# Substitutions in a minibinder against a Fromanvirus helicase

The target was a helicase from Fromanvirus, possibly just one domain of it.

Target sequence: MLPQRFPTVVVSSTVQKARSLADALGLRDYYPYAADQRIFFEGARADRAVIDADADVPEDFMEDLYCTVQILFQGSISRVSVKTVT

Starting binder: SLKEAKEAIQYAKEENKKSGDNPLGEIYQIEFRDPKTGKKKYQLGIEYPYEAEYYLFPSKKALVKFIKENGLKKEWEYSDSDDYRTIPKLKV

Predicted starting complex, target first:
């Protein structure tokens, strides 16, 4: 049985930065969250989360991400940076 | 920068040697279409269990040249269907 795929959760310091990170990664199906938007993540269904390596995400949000994505949906969480090569 | 990408590859090679049979860092050649502009983008990805670094290259030729100069080879024709990206894995 193939695993289900949900929109990727993308977290950064602001929603706009989360969108910018998602776009830089080529994600087409994602939900952006700011670091202070933990309450909007409650009840989300996700098996993949990408966290901006430059963002300071509160520990309570990180615990919710871990419990939902890694534990409940047996997915992956990664801290991610994107850099440009000129 | 190109220098940063080279250092990241060297670090991944060293970490993989230390871990022996179970390499921690996986290196990918990534190509996708920018959803905003429709233009193709080319990245080198270095993925660890809980973190990843991606380096956006100006062209496919630049990325392929970098891969060759750093002794990396495609392991398999591997496709990750997440968000319609093709992500062949590179072997050190």
């Amino acid at each position: 049985m193939l695993p289900q795929r949900f929109p990727t959760v993308v977290v950064s310091s602001t929603v706009q930065k989360a969108r910018s990170l998602a776009d830089a990664l080529g994600l087409r199906d994602y939900y952006p969250y700011a670091a202070d938007q933990r309450i909007f993540f409650e009840g989300a269904r996700a098996d993949r989360a990408v966290i901006d390596a430059d963002a300071d995400v509160p520990e309570d949000f990180m615990e919710d991400l871990y419990c939902t994505v890694q534990i409940l949906f047996q997915g992956s969480i990664s801290r991610v940076s994107v850099k440009t090569v000129t | 920068s190109l220098k940063e990408a080279k250092e990241a590859i060297q670090y991944a090679k060293e970490e993989n040697k230390k871990s022996g049979d179970n390499p921690l860092g996986e290196i990918y050649q990534i190509e996708f279409r920018d959803p905003k502009t429709g233009k193709k983008k080319y990245q080198l990805g270095i993925e660890y269990p809980y973190e990843a670094e991606y380096y956006l290259f100006p062209s496919k030729k630049a990325l392929v040249k970098f891969i060759k100069e750093n002794g990396l080879k495609k392991e398999w024709e591997y496709s990750d269907s997440d968000d319609y990206r093709t992500i062949p894995k590179l072997k050190v």

All structures and binding outcomes here came from computation, not measurement.

## F32G, Y55V and D83E

F32G, Y55V and D83E greatly weakened predicted binding against the starting design, which remained the reference (the best design so far). The binder's Phe32 had rested on target Leu25 and Gly26, and its Tyr55 on target Lys83 and Val85, while its Asp83 only grazed the target. The mutant could not be docked reliably. Losing both aromatic rings was a plausible cause, though no substitution was isolated.

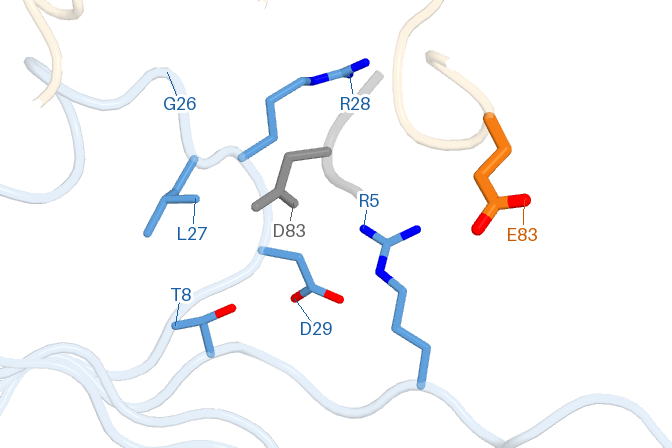
D83E laid onto the earlier pose near target Gly26, Leu27 and Arg28, with the old side chain gray, the new one orange and target residues blue. These views use one predicted model apiece and draw its polar contacts as dashes; a bond that most other predictions lack is treated as absent in the text.

## S1W, E51W and A52M

With S1W, E51W and A52M on the binder, predicted binding was down versus the reference. N-terminal Trp1 lay against target Lys83 and Val85. In the binder's third strand, Met52 kept its backbone hydrogen bonds and reached target Ser78, while Trp51 touched target Ala53 and Arg79 but lost Glu51's backbone bond to Ser78. The extra bulk may have disturbed the strand pairing.

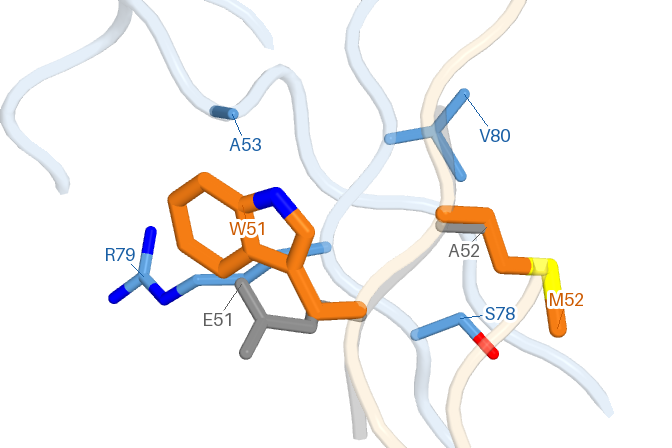
A52M and E51W beside target Ala53, Ser78, Arg79 and Val80.

## E53Y and D83Q

E53Y with D83Q was worth a look, because it didn't move predicted binding. Binder Tyr53 settled against target Ser81, which the glutamate had only brushed, and Gln83 lost the aspartate's faint contact with target Gly26 to Arg28. Both positions seemed peripheral, and neither substitution was kept.

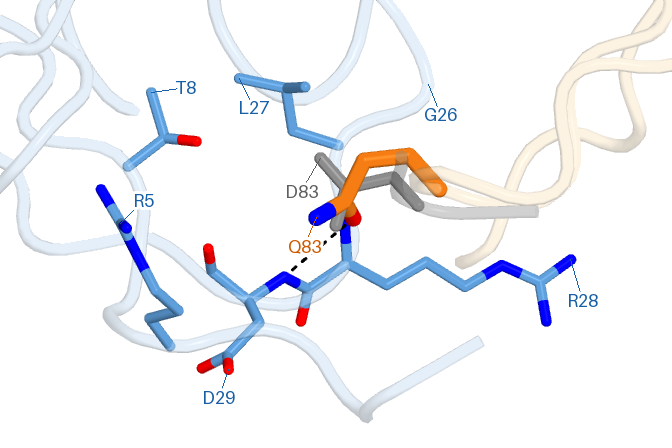
D83Q near target Gly26, Leu27 and Arg28.

## G25A, L56E and R85M

The G25A, L56E, R85M mutant was predicted to bind more strongly and became the reference. Binder Arg85 had sat close to target Arg48, and methionine removed that like-charge pairing, a plausible source of the gain. Glu56 kept the leucine's backbone hydrogen bonds to target Lys83 and Val85, and loop residue Ala25 made no lasting contact. The credit belonged to the three together.

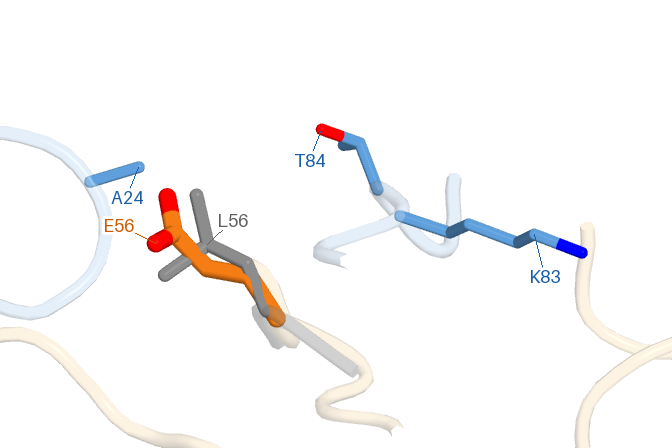
L56E with target Ala24, Lys83 and Thr84.

## F32D, F57L and Y84F

When it came to F32D, F57L and Y84F, predicted binding got much worse. Binder Asp32 formed a salt bridge with target Arg28 but gave up the ring's packing on Leu25 and Gly26. Leu57 scarcely reached target Val85, where phenylalanine had packed, and Phe84 only skimmed the surface. Binder Lys41 gained hydrogen bonds to the backbone of target Asp23 and Ala24, but the new polar contacts apparently could not replace the lost hydrophobic ones.

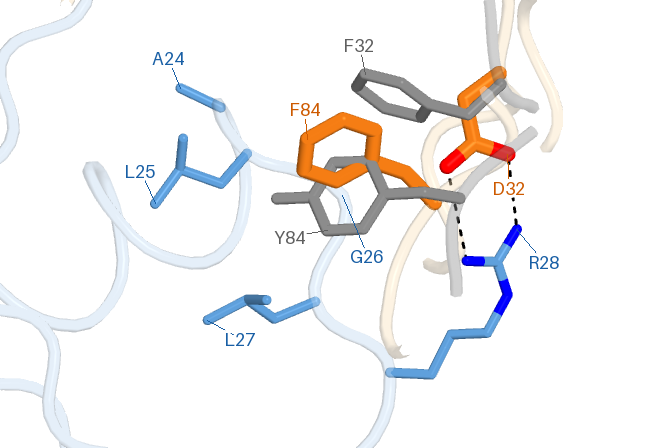
F32D and Y84F near target Leu25, Gly26 and Arg28.

## R33L, K41V and F57K

Under R33L, K41V and F57K, predicted affinity moved far downward, and no dependable complex emerged. Binder Arg33 had only lightly touched target Arg28, as had Lys41 with target Asp23 and Ala24. F57K was the natural suspect, since it swapped the ring on target Val85 for a charged chain, though the other two could have contributed.

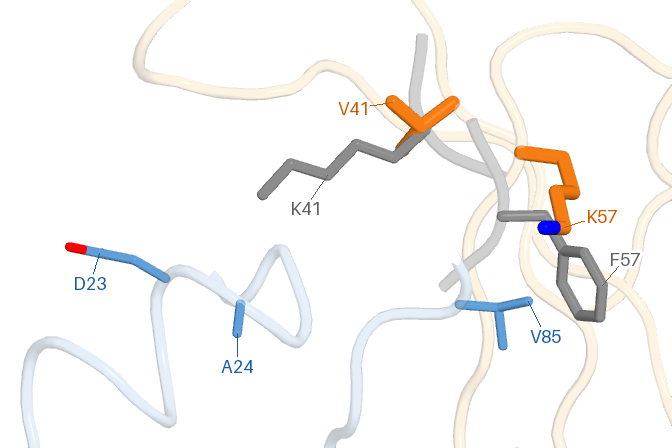
F57K and K41V laid onto the earlier pose, with target Asp23, Ala24 and Val85.

## Y50L, A52L and Y84F

Y50L, A52L and Y84F had essentially no effect on predicted binding. Both new leucines kept the backbone hydrogen bonds that paired the binder with the target's strand, and Leu52 added packing on target Ser78 and Val80 without evident benefit. Phe84 made no stable contact. Its tolerance here suggested that the earlier drop involving Y84F came from F32D or F57L.

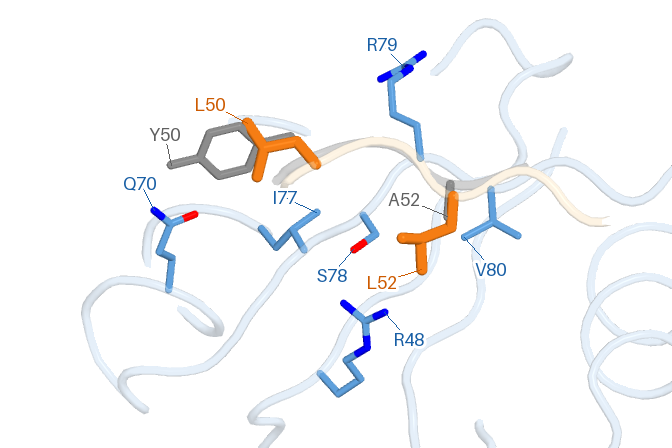
A52L and Y50L beside target Ile77, Ser78, Arg79 and Val80.

## E51N and D82N

With E51N and D82N on the binder, predicted binding was flat versus the reference. Asn51 leaned on target Arg79, which the glutamate only grazed in this reference, and binder position 82 had no persistent contact either way. Neither negative charge seemed necessary in this background.

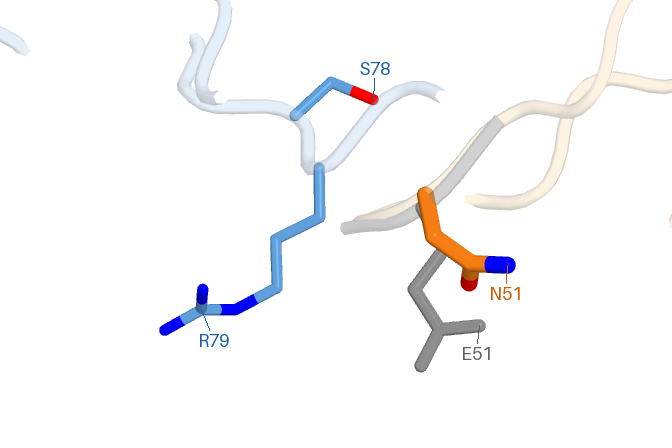
E51N beside target Ser78 and Arg79.

## F32W, Y50N and A52R

F32W, Y50N and A52R deserved a look, because they badly impaired predicted binding. The contacts did not explain it. Binder Trp32 kept the packing on target Leu25 and Gly26 and added Ala24, both other positions held their backbone bonds, and Arg52 touched target Val80. Bringing a positive charge near that valine and target Arg79 may have been costly.

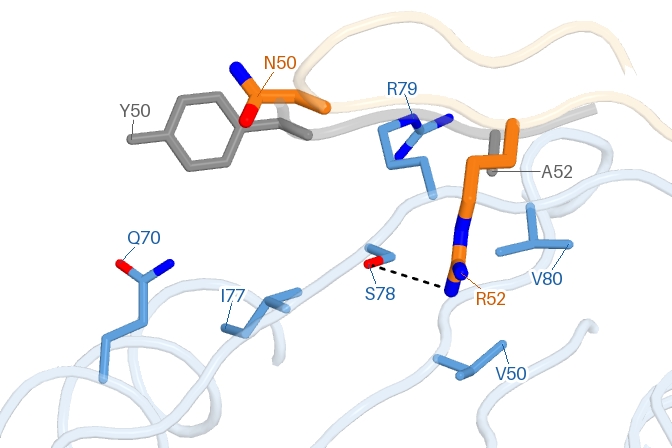
A52R and Y50N beside target Ser78, Arg79 and Val80.

## Q43K, E51G and D83G

The Q43K, E51G, D83G mutant was predicted to bind far less strongly, with no trustworthy binding mode. Gln43, in the binder's second strand, had hydrogen-bonded to the backbone of target Ala24, while Glu51 and Asp83 made only glancing contacts. A lysine may have been unwelcome beside nonpolar Ala24, and glycine may have loosened the pairing strand.

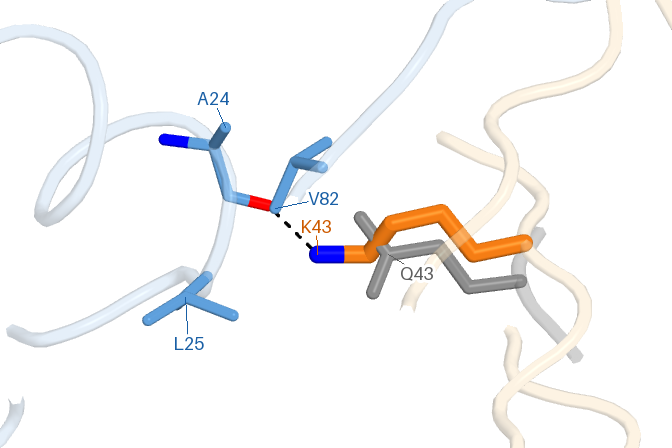
Q43K near target Ala24, Leu25 and Val82.

## E51S and Y54R

As for E51S and Y54R, predicted binding stayed where it was. Binder Ser51 made a backbone hydrogen bond to target Ser78. Tyr54 had covered target Leu25, Val80 and Val82. Arginine lost Val80 but kept the other two, preserved the strand pairing and hydrogen-bonded to the Leu25 backbone. Its long aliphatic stem probably stood in for part of the ring.

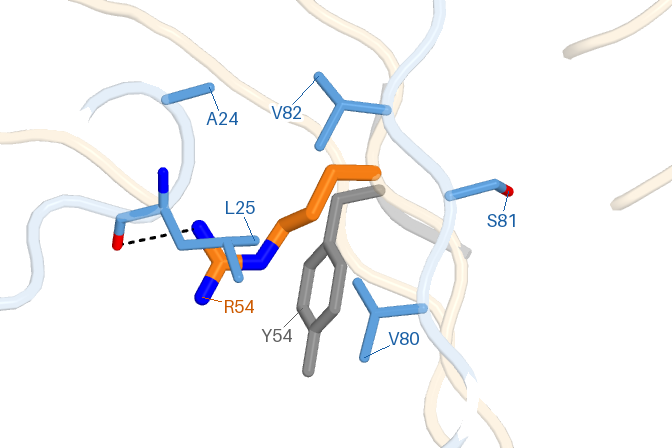
Y54R against target Leu25, Val80 and Val82.

## K41R and P88I

Under K41R and P88I, predicted affinity moved upward, and this mutant became the reference. Binder Arg41 only brushed target Asp23 and Ala24, as lysine had, and Ile88 made no regular contact. The gains appeared elsewhere: binder Tyr78 packed on target Leu2, and binder Asp80 and Asp82 formed salt bridges with target Arg28. Removing proline from the fifth strand may have let this region settle against the target.

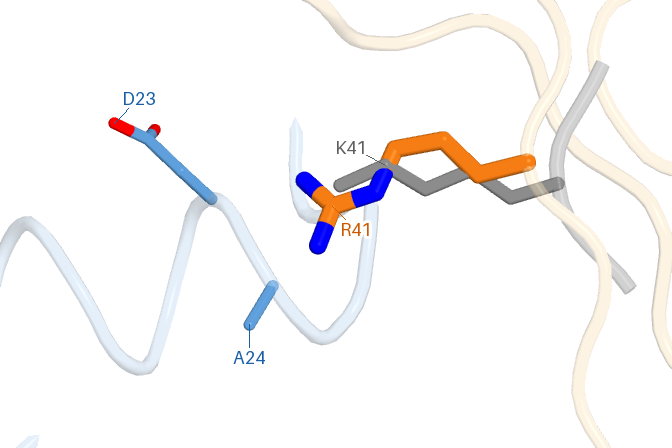
K41R near target Asp23 and Ala24.

## R41K and E56L

R41K and E56L, both reversions, left predicted binding about unchanged. Binder Lys41 had no consistent contact, and Leu56 kept the backbone bonds to target Lys83 and Val85. This pointed to P88I for the previous gain, and to R85M or G25A for the one before. The reference retained Arg41 and Glu56.

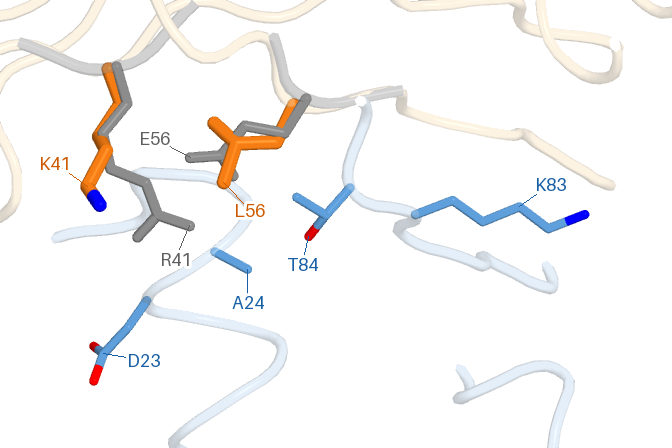
E56L and R41K with target Asp23, Ala24, Lys83 and Thr84.

## P35K, Y50F and E56L

With P35K, Y50F and E56L on the binder, predicted binding was level with the reference. Loop residue 35 traded packing on target Gly26 for a salt bridge with target Asp23, while binder Lys36 stopped packing there, so the changes may have cancelled. Phe50 and Leu56 maintained their backbone bonds, which did not need the tyrosine hydroxyl or the carboxylate.

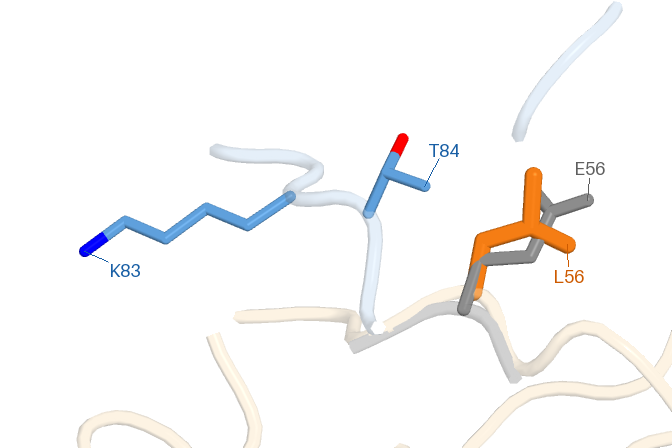
E56L beside target Lys83 and Thr84.

## E4Q, E51D and E56R

E4Q, E51D and E56R were worth noting, because they barely moved predicted binding. Binder Gln4 and Asp51 touched the target as lightly as their predecessors. Arg56 added a hydrogen bond to the backbone of target Ala24 and kept the strand pairing. That even a charge reversal was tolerated suggested position 56 worked mainly through its backbone.

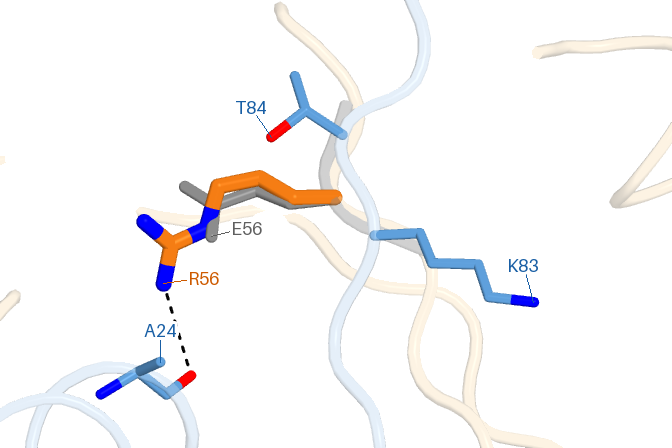
E56R with target Ala24, Lys83 and Thr84.

## S1G, Q43L and F66L

The S1G, Q43L, F66L mutant was predicted to bind more strongly and became the reference. Binder Leu43 gave up the hydrogen bond to target Ala24 and lightly touched Ala24 and Leu25, while binder Phe32 extended its packing to Ala24. This nonpolar spot may have suited leucine better than glutamine or the earlier lysine. Gly1 still only grazed target Thr84 and Val85, and Leu66, in the second helix, made no lasting contact, but neither could be ruled out as a contributor.

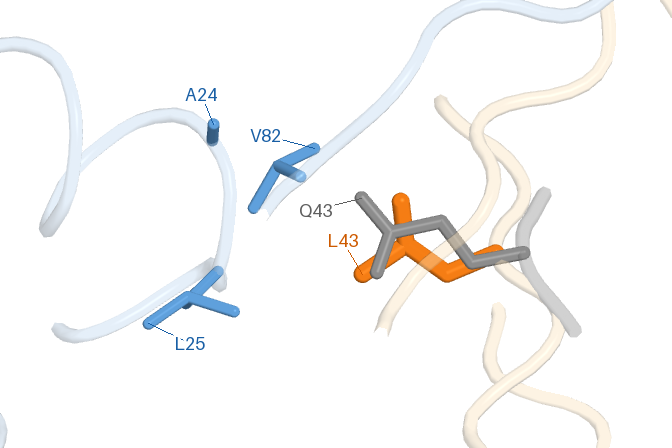
Q43L near target Ala24, Leu25 and Val82.

## F32W and E56H

When it came to F32W and E56H, predicted binding held steady. Binder Trp32 covered the same target residues as phenylalanine, Ala24 to Gly26, and His56 kept the backbone bonds. Binder Leu43 gained packing on target Leu25, while Tyr55 lost it on Val85. Either ring seemed acceptable at 32, shifting suspicion for the earlier loss involving F32W toward Y50N and A52R.

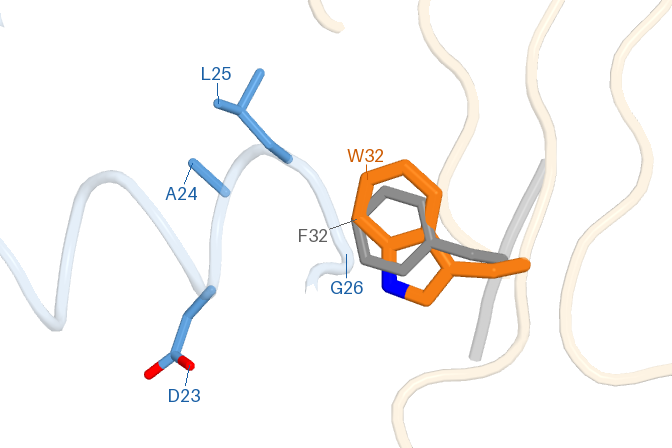
F32W against target Ala24, Leu25 and Gly26.

## K13I and E56Q

Under K13I and E56Q, predicted affinity did not move appreciably. Position 13, in the binder's first helix, had no regular target contact before or after. Gln56 preserved the backbone bonds to target Lys83 and Val85, like every other residue tried there.

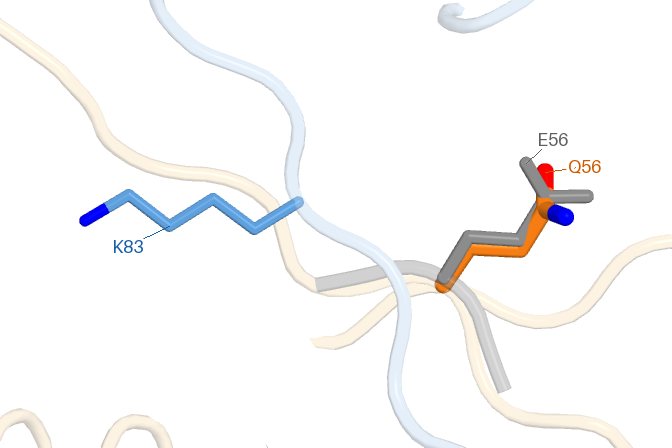
E56Q beside target Lys83.

## A5Q, I30L and I87V

A5Q, I30L and I87V had no clear effect on predicted binding. Binder Gln5 packed on target Val85, while binder Leu2 lost that contact. Leu30 no longer brushed target Met1, and the shorter Val87 gave up most of isoleucine's packing on target Met1 and Leu2. Binder Tyr78 also left target Leu2 and Pro3, so the contacts did not readily explain the even result.

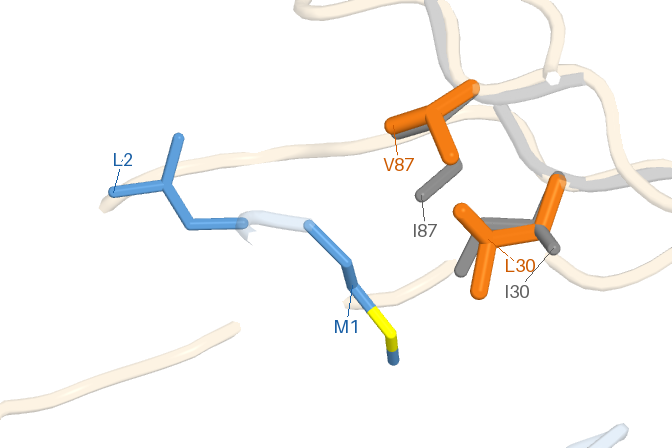
I87V and I30L near target Met1 and Leu2.

## The final design

The best design was the reference established by S1G, Q43L and F66L, which also carried G25A, L56E, R85M, K41R and P88I. It was predicted to bind far better than the start, with a confidently modelled interface.

Final binder: GLKEAKEAIQYAKEENKKSGDNPLAEIYQIEFRDPKTGKKRYLLGIEYPYEAEYYEFPSKKALVKLIKENGLKKEWEYSDSDDYMTIIKLKV

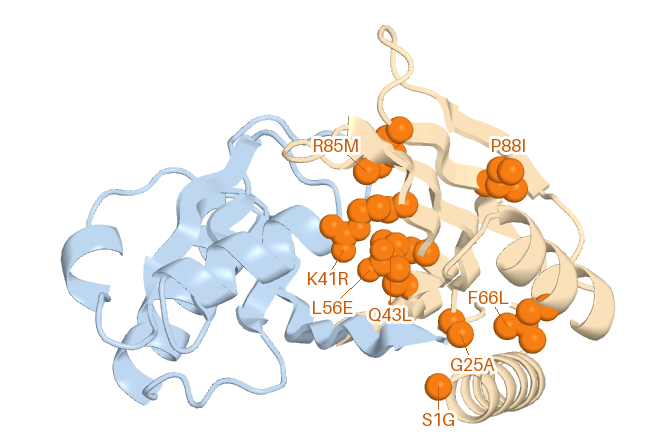
The final complex, with the target pale blue, the binder pale orange and side chains that differ from the start as orange spheres.

## What the predictions favored

The predictions favored a binder that paired with the target's strand from Arg79 to Val85, through the backbones of binder residues 50, 52, 54 and 56. Side chains there were fairly free: tyrosine, phenylalanine or leucine at 50, alanine or leucine at 52, tyrosine or arginine over the hydrophobic patch at 54, and everything tried at 56.

Around that strand, they favored nonpolar cover: an aromatic ring at binder position 32 over target Ala24 to Gly26, leucine nearby at 43, and Tyr55 and Phe57 against target Val85. In the final model, binder Tyr78 and Ile87 also covered the target's N-terminus, though that packing seemed dispensable. At the rim, binder Asp80 and Asp82 met target Arg28, and binder Lys36 met target Asp23. Methionine at 85, free of the repulsion with target Arg48, and isoleucine in place of Pro88 each accompanied a predicted gain.

The changes to avoid, all inferred from combined mutants, were removing the rings at 32, 55 or 57, putting lysine at 43 or arginine at 52, and placing asparagine at 50 or glycine or tryptophan at 51.